The target is a tail assembly chaperone from Caudoviricetes: MKITKVSALSGKTNEMDLDITEDRLLAWQNAADDDPNRFVQHAFPDLTDDEREFLITGVTQEEWDATFPPEEEDMDEADWVGR

The starting antibody Fv, numbered sequentially along each chain, is: VH: QVQLVQSGAEVKKPGSSVKVSCKASGYPFTIEWFHWVRQAPGQGLEWIGYIFLYNGEIEYNQKFKDKATITADESTNTAYMELSSLRSEDTAVYYCARSMFGKFYWGQGTLVTVSS VL: DIQMTQSPSTLSASVGDRVTITCSASSSVDSVHWYQQKPGKAPKLLIYTTSKLMSGVPARFSGSGSGTEFTLTISSLQPDDFATYYCHQYNNGPMTFGQGTKVEVK

Structure prediction before any mutation:
Amino acid sequence: MKITKVSALSGKTNEMDLDITEDRLLAWQNAADDDPNRFVQHAFPDLTDDEREFLITGVTQEEWDATFPPEEEDMDEADWVGR
Amino acid sequence: QVQLVQSGAEVKKPGSSVKVSCKASGYPFTIEWFHWVRQAPGQGLEWIGYIFLYNGEIEYNQKFKDKATITADESTNTAYMELSSLRSEDTAVYYCARSMFGKFYWGQGTLVTVSS
Amino acid sequence: DIQMTQSPSTLSASVGDRVTITCSASSSVDSVHWYQQKPGKAPKLLIYTTSKLMSGVPARFSGSGSGTEFTLTISSLQPDDFATYYCHQYNNGPMTFGQGTKVEVK
């Protein structure tokens, strides 16, 4: 089904076509506070990380990578033992 | 740069508590997933839980539900984990990690030593 | 909870060797992550979502698998590759890690 959300990162309206039914979406949205399936990763283990993130925040991988380019990351943490 | 900087090593007595901090920078704090993972000396990795500030979601590993309390302070971009009723088997390095789109980035770790 | 079992637990190897590490899940998982950890350091994510390399990870590292069986391969072991490796799943129930595979100098 098509899902439309305003991105928490950019404020743009993003749209994604997700391979889920409306019944599954509503079940997750209406899950009780003590239901383990209230967590998106438990309700939709079949979706990708990109798709689950979109369901909550409206942020897409493309938008994220444009904002934070995947260049060589600084993996050289200072001596953590001495901190 | 994307960084997670944790608080310094702690030496604690059994029965006390400790609060470990994890200060995040580089990415928006409220839309990433912040995890806590521990590693006892010479052992593997155990997931403790996460916090996701965007919707206020916190999930605990059932093993740690009565041991750990995960919180965060958006104003300082800092995640916290408090461990209660410390025992010697809680001696471990405690890591925070941030995740987004399946990618995980780890803090340097905080050694908590529980000894008499 | 899904248990992740790595094989072997310890592997003695020489520079230039092809190294293969296996991760078996107790039930089907969608994907696994692979980490490298050196003594006194945090785990470093090498491969996410079974086969995708993190930025800056050398091309000699590769991952594959599906269902319950996953592998990490180092095509030609380098001195920097002596470390402990962990597999990790996080999409199917509580996050769980393999017990680790130590790759050490032969």

All structures and binding effects here are predicted by a model, and experiments might show something different.

What happens when heavy I31L alters a side chain resting on target L9 and W64, while light N92T replaces one that grazes target P45?

The variant is a better predicted binder and becomes the parent sequence, on which further mutations are made. Heavy L31 keeps both contacts and adds target A8, while light T92 has no lasting contact. Leucine's shape may fit this nonpolar patch better, though neither mutation is tested alone.

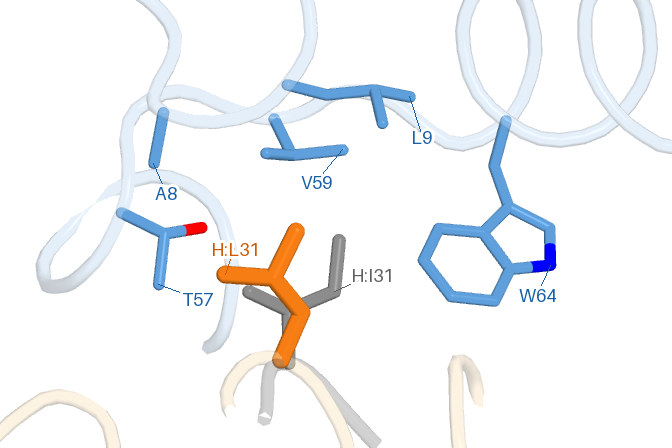
Heavy I31L is shown with the old side chain in gray, the new one in orange, and target residues including A8, L9 and W64 in blue. Throughout, dashed lines are the polar contacts of just the one model drawn; the description keeps to bonds found in a majority of the models.

Heavy F101 sits against target D50, E53, V59, T60, Q61 and W64, and light Y90 against target D49. How do heavy F101Y and light Y90I fare?

Predicted binding is about the same, so the parent sequence stays. Heavy Y101 keeps those neighbors and adds hydrogen bonds to target E53 and the V59 backbone. Losses may offset this: light I90 only brushes target D49, heavy E32 leaves target W64, and heavy W33 loses its hydrogen bond to target E53.

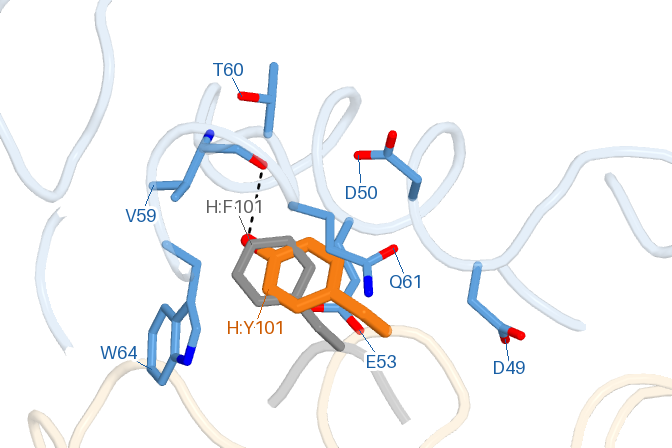
Heavy F101Y is shown with target E53, V59 and W64.

What comes of heavy L31V and Y54D, where the leucine touches target A8, L9 and W64 and the tyrosine touches target A8, I56 and T57?

This is a far poorer predicted binder and is discarded. The model cannot place it reliably, so its contacts are unknown. Shortening one side chain and putting a charge on another plausibly suits this largely nonpolar surface badly.

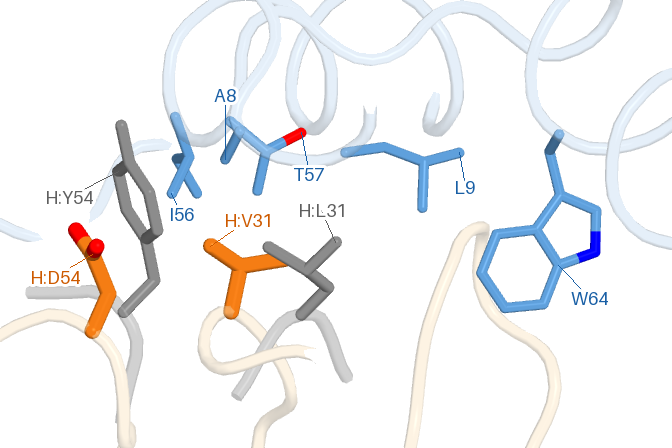
Heavy L31V and Y54D appear beside target A8, L9 and I56.

Heavy Y50 hydrogen-bonds to target Q41, heavy F52 lies on target I56 and T57, heavy E57 meets target F39, and heavy F101 sits by target V59 and W64. What follows from heavy Y50Q, F52N, E57W and F101K?

The result is a far poorer predicted binder with no dependable placement, and it is dropped. Removing three aromatic rings probably costs much of the packing, but no single mutation can be blamed.

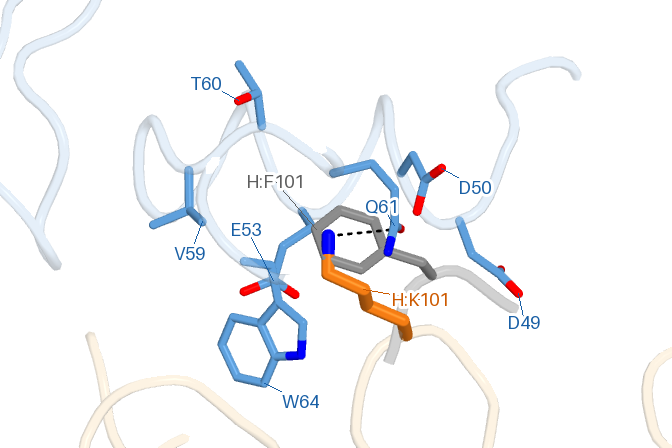
Heavy F101K is drawn among target D50, E53 and W64.

How does the antibody respond to heavy G26E, L31F, Y50N and F101Y? In that order, the old residues skim target F68, cover target A8, L9 and W64, hydrogen-bond to target Q41, and adjoin target V59 and W64.

It becomes a far poorer predicted binder of uncertain orientation, and the parent sequence stands. Heavy F101Y is tolerated in an earlier variant, so suspicion falls on the others, perhaps through crowding at heavy 31 or a lost hydrogen bond at heavy 50.

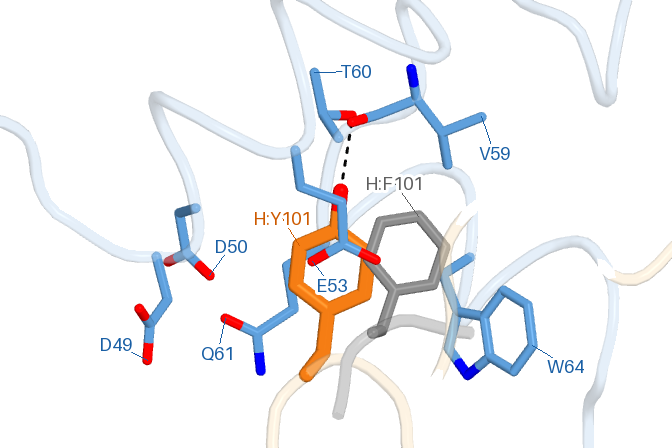
Heavy F101Y appears with target V59, Q61 and W64.

What is the effect of heavy Y54M, replacing the ring on target A8, I56 and T57, together with heavy F101I, replacing the ring by target V59 and W64?

The pair gives a far poorer predicted binder, without a trustworthy complex, and is set aside. Both replacements are hydrophobic, which suggests that shape or aromatic character also matters at one or both sites.

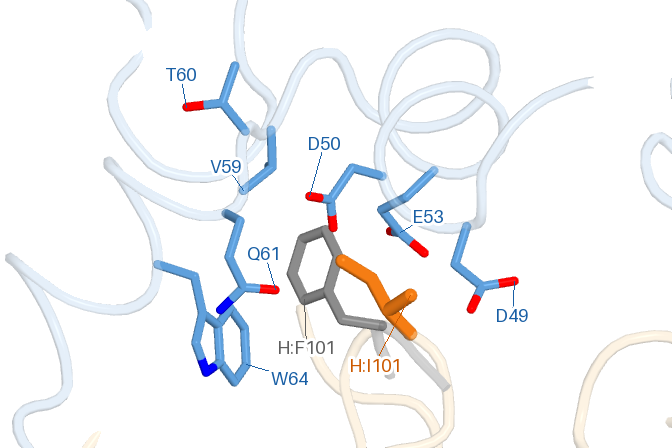
Heavy F101I is shown near target E53, V59 and W64.

Heavy P28 rests on target W64 and F68, heavy F101 also meets target W64, light D30 grazes target P45 and D46, and light G93 has no regular partner. What do heavy P28V and F101Y do alongside light D30W and G93N?

They make a far poorer predicted binder and are not kept. No reliable contacts are available to explain it. Proline and glycine both influence backbone shape, so replacing them may disturb the loops, as might the bulky new tryptophan.

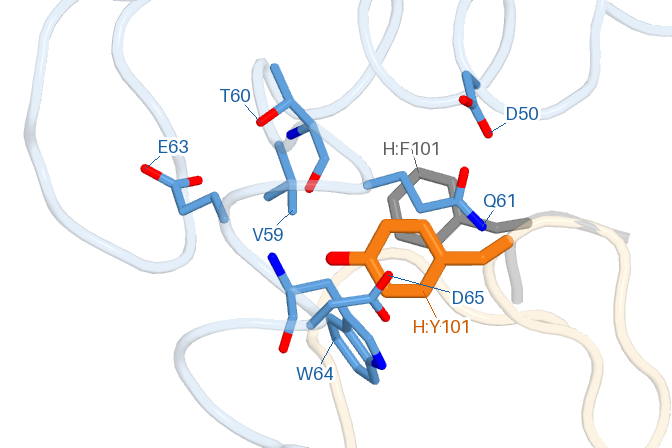
An overlay shows heavy F101Y with target V59, Q61 and W64.

Heavy F52 and Y54 both lie on target I56 and T57, with the tyrosine also reaching target A8. Heavy N55 brushes target I56, and light N91 hydrogen-bonds to target R52. Where do heavy F52Y, Y54P and N55D lead when joined by light N91S?

They lead to a better predicted binder, the new parent sequence. The antibody shifts, with heavy Y52 hydrogen-bonding to target E53 in place of heavy W33. Heavy D55 bonds to the backbone of target V40, and heavy E57 to target H42. Heavy P54 still covers target I56 and T57, while light S91 disengages. The new polar contacts may outweigh those lost, though the gain belongs to the set.

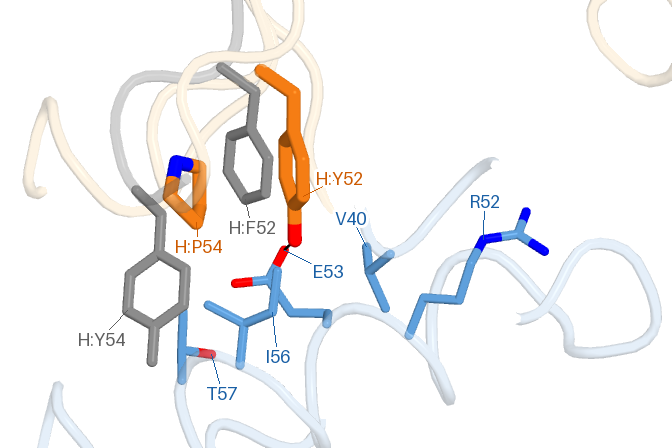
An overlay shows heavy F52Y and Y54P with target V40, E53, I56 and T57.

Heavy Y52 now touches target V40 and I56 as well as bonding to target E53, and light S55 lies against target P70. What about heavy Y52W with light S55K?

This variant is a far poorer predicted binder, cannot be positioned with confidence, and is dropped. Tryptophan may be too large for the site, although the new lysine could also be responsible.

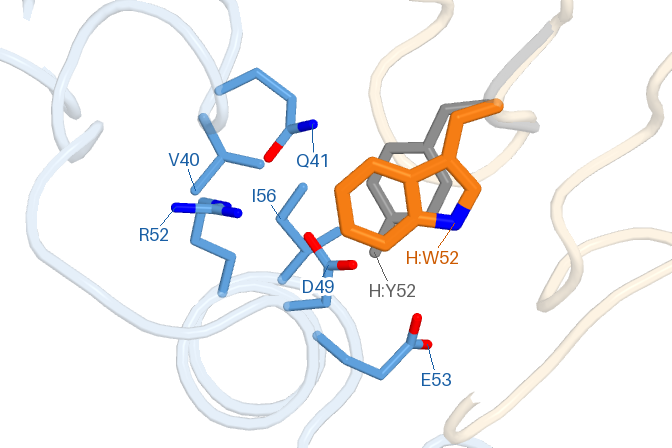
Heavy Y52W is overlaid beside target V40, E53 and I56.

What results from heavy Y27V, P54M and F101N plus light Y90R? Heavy Y27 leans on target W64 and F68, heavy P54 on target I56 and T57, and heavy F101 on the surface around target V59, while light Y90 just reaches target D49.

A far poorer predicted binder results, with no clear binding mode, so the parent sequence is retained. Losing two rings that flank target W64 is a likely contributor.

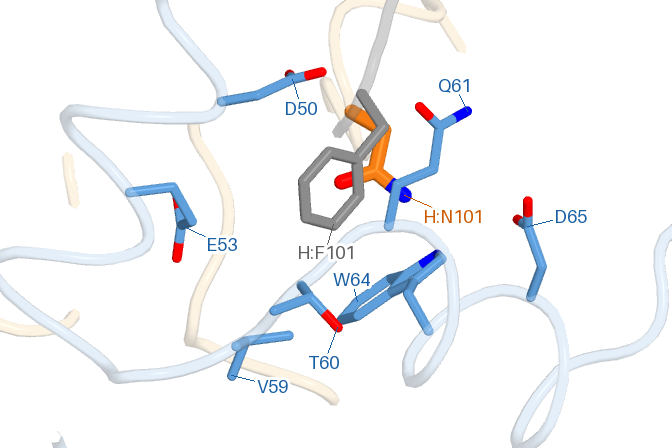
Heavy F101N is overlaid near target V59, Q61 and W64.

Heavy W33 touches target Q41 and heavy F101 adjoins target V59 and W64, while heavy G56 and light Y90 skim target F39 and D49, respectively. How do heavy W33L, G56F and F101S perform with light Y90H?

The combination is a far poorer predicted binder and is left behind. Its geometry is uncertain, but trading two large heavy-chain aromatics for smaller residues probably leaves gaps.

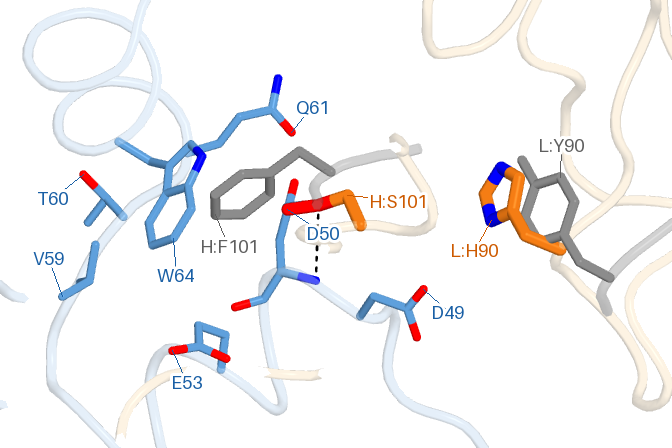
Heavy F101S and light Y90H appear with target D49, E53 and W64.

Heavy Y52 bonds to target E53, heavy P54 covers target I56 and T57, heavy K103 forms a salt bridge with target D65, and light Y90 grazes target D49. What happens with heavy Y52L, P54F and K103R plus light Y90D?

This is a better predicted binder and takes over as the parent sequence. The antibody shifts again. Heavy F54 spans target A8, I56 and T57, heavy R103 keeps the salt bridge while reaching target Q61, and heavy E57 gains a salt bridge with target R38. Light D90 makes a backbone hydrogen bond with target R52. Together these gains seem to outweigh the faint contact left at heavy L52 and the like charges of light D90 and target D49.

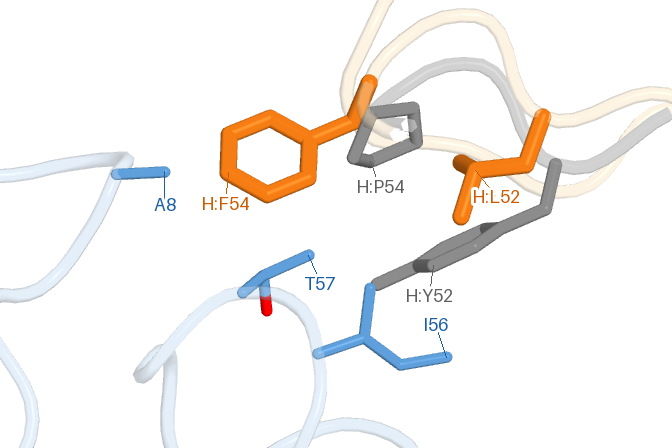
An overlay shows heavy P54F and Y52L with target A8, I56 and T57.

What do heavy G26Q and P28L bring, given that the glycine brushes target F68 and the proline rests on target W64 and F68?

The variant is a poorer predicted binder and is not adopted. Heavy L28 keeps both contacts, heavy Q26 has no stable partner, and light Y48 loses a hydrogen bond to target Q61. The glycine and proline may help by setting the loop's shape.

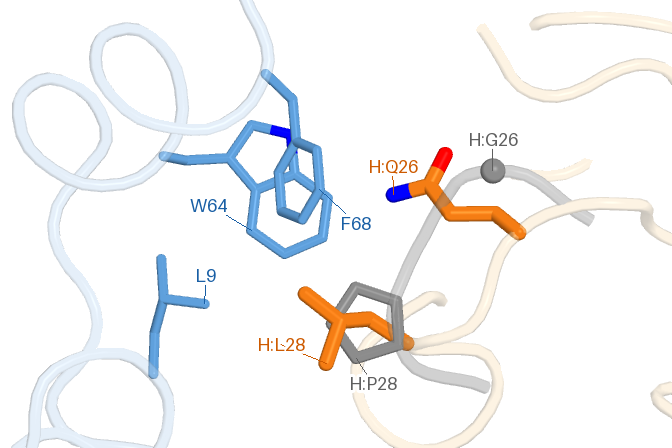
Heavy P28L and G26Q are drawn with target L9, W64 and F68.

Heavy F101 lies among target D50, E53, V59 and W64, and light S55 hydrogen-bonds to the backbone of target E71. How does heavy F101E with light S55T compare?

It is a far poorer predicted binder, lacks a credible placement, and is discarded. Glutamate probably sacrifices ring packing while repelling the nearby target acids, although the light mutation may contribute.

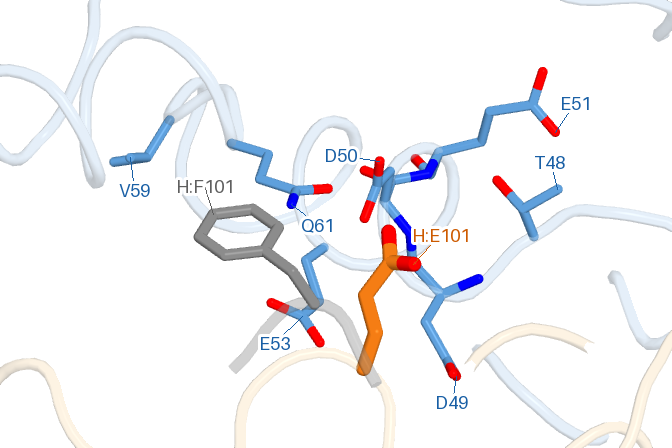
Heavy F101E is overlaid among target D49, D50 and E53.

Light K52 and M95 make only glancing contact with target Q61 and Q41, respectively. What is the effect of light K52Y and M95E?

They yield a better predicted binder, and both enter the parent sequence. Light E95 presses against target Q41 and hydrogen-bonds to it, whereas light Y52 makes no consistent contact. A carboxylate is a good acceptor for glutamine's amide, making that a plausible explanation, though the mutations are not separated.

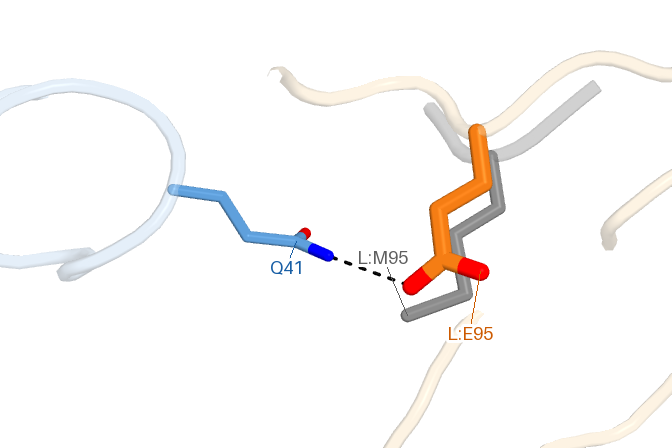
Light M95E is shown beside target Q41.

Heavy Y27 touches target W64 and F68, heavy E32 touches target W64, heavy E57 pairs with target R38, and light G93 skims target Q41 and H42. What follows from heavy Y27H, E32S and E57D with light G93N?

The outcome is a far poorer predicted binder, so the parent sequence holds. Heavy H27 keeps its neighbors, but heavy S32 and light N93 have no steady partners, heavy D57 lacks the salt bridge, and heavy W33 loses its bond to target E53. The shorter side chains at heavy 32 and 57 may simply lack the reach.

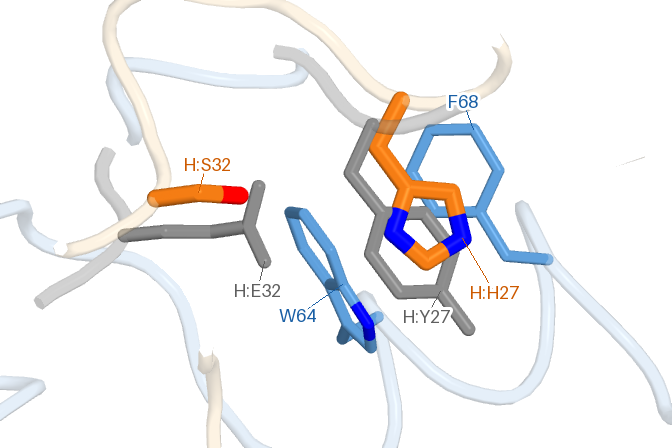
Heavy Y27H and E32S appear with target W64 and F68.

How do heavy Y27M, Y50M, D55M and F101G fare? In order, the old residues rest on target W64 and F68, graze target F39 and Q41, touch target I56, and cover the site around target E53, V59 and W64.

They produce a far poorer predicted binder and are dropped. All three methionines touch the target, but heavy G101 only skims target D49, D50 and Q61, and heavy E57 loses its salt bridge. The missing phenyl ring is the likeliest cause, though it is not removed in isolation.

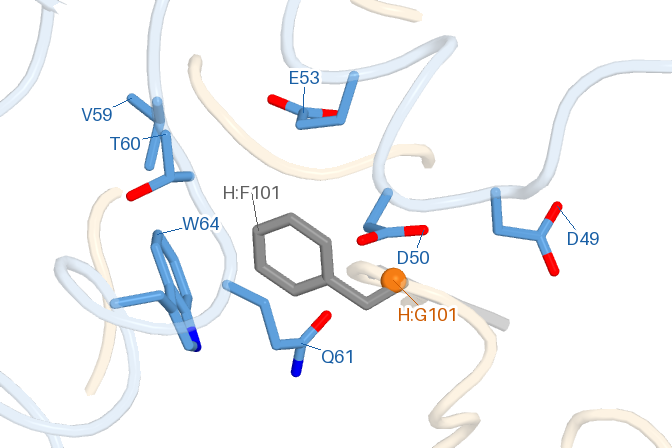
Heavy F101G is drawn with target D50, V59, Q61 and W64.

Light D30 touches target T48, and light D90 makes backbone hydrogen bonds with target Q41 and R52 while lying near the acidic target D49. What comes of light D30E and D90N?

The variant is a comparable predicted binder, leaving the parent sequence in place. Light E30 still touches target T48. Light N90 trades the repulsion for a hydrogen bond to target D49 and keeps the bond with target R52, though not with Q41. Heavy E59 and R103 also gain hydrogen bonds, so the contacts do not readily explain the tie.

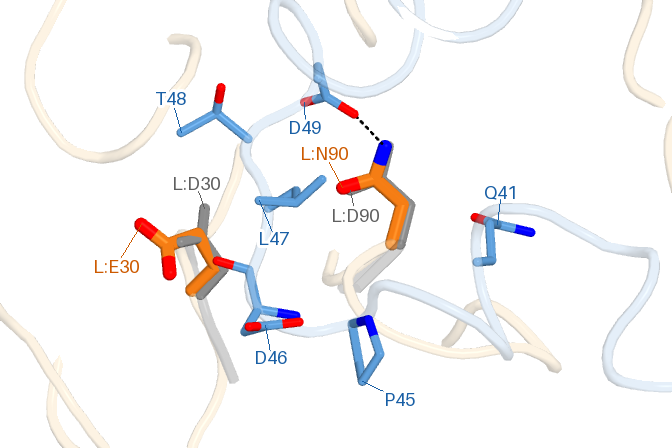
Light D90N and D30E are shown with target Q41, T48 and D49.

The best design overall is a far better predicted binder than the start and has a confidently modelled interface. It carries heavy I31L, F52L, Y54F, N55D and K103R, with light K52Y, Y90D, N91S, N92T and M95E: VH: QVQLVQSGAEVKKPGSSVKVSCKASGYPFTLEWFHWVRQAPGQGLEWIGYILLFDGEIEYNQKFKDKATITADESTNTAYMELSSLRSEDTAVYYCARSMFGRFYWGQGTLVTVSS VL: DIQMTQSPSTLSASVGDRVTITCSASSSVDSVHWYQQKPGKAPKLLIYTTSYLMSGVPARFSGSGSGTEFTLTISSLQPDDFATYYCHQDSTGPETFGQGTKVEVK

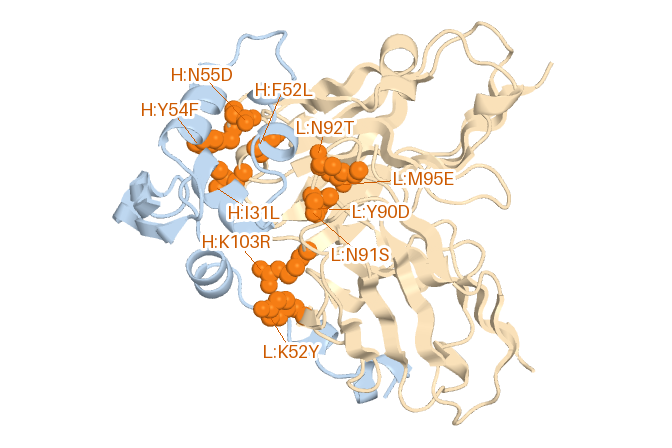
The final complex shows the target in pale blue, the antibody in pale orange, and side chains that differ from the start as orange spheres.

The predictions favor an aromatic, nonpolar core around target W64. Heavy 101 appears to need a ring, either phenylalanine or, in one combination, tyrosine. Every variant with anything else there is a far poorer predicted binder. Heavy Y27 and P28 cover target W64 and F68, supported at W64 by heavy E32 and M100. Heavy L31 and F54 share the patch of target A8, L9, I56 and T57, while heavy W33 joins nonpolar packing to a hydrogen bond with target E53. Heavy 52 accommodates phenylalanine, tyrosine or leucine, and heavy 54 also accepts tyrosine or proline.

Around that core, the predictions favor polar side chains long enough to reach their partners: glutamate at heavy 57 for target R38, a basic residue at heavy 103 for target D65, and glutamate at light 95 for target Q41. They disfavor combinations that put an acid at heavy 54 or 101, place tryptophan at heavy 52, shorten heavy E32 and E57, or replace heavy G26, heavy P28 or light G93. Since every variant carries more than one mutation, each of these preferences remains an inference.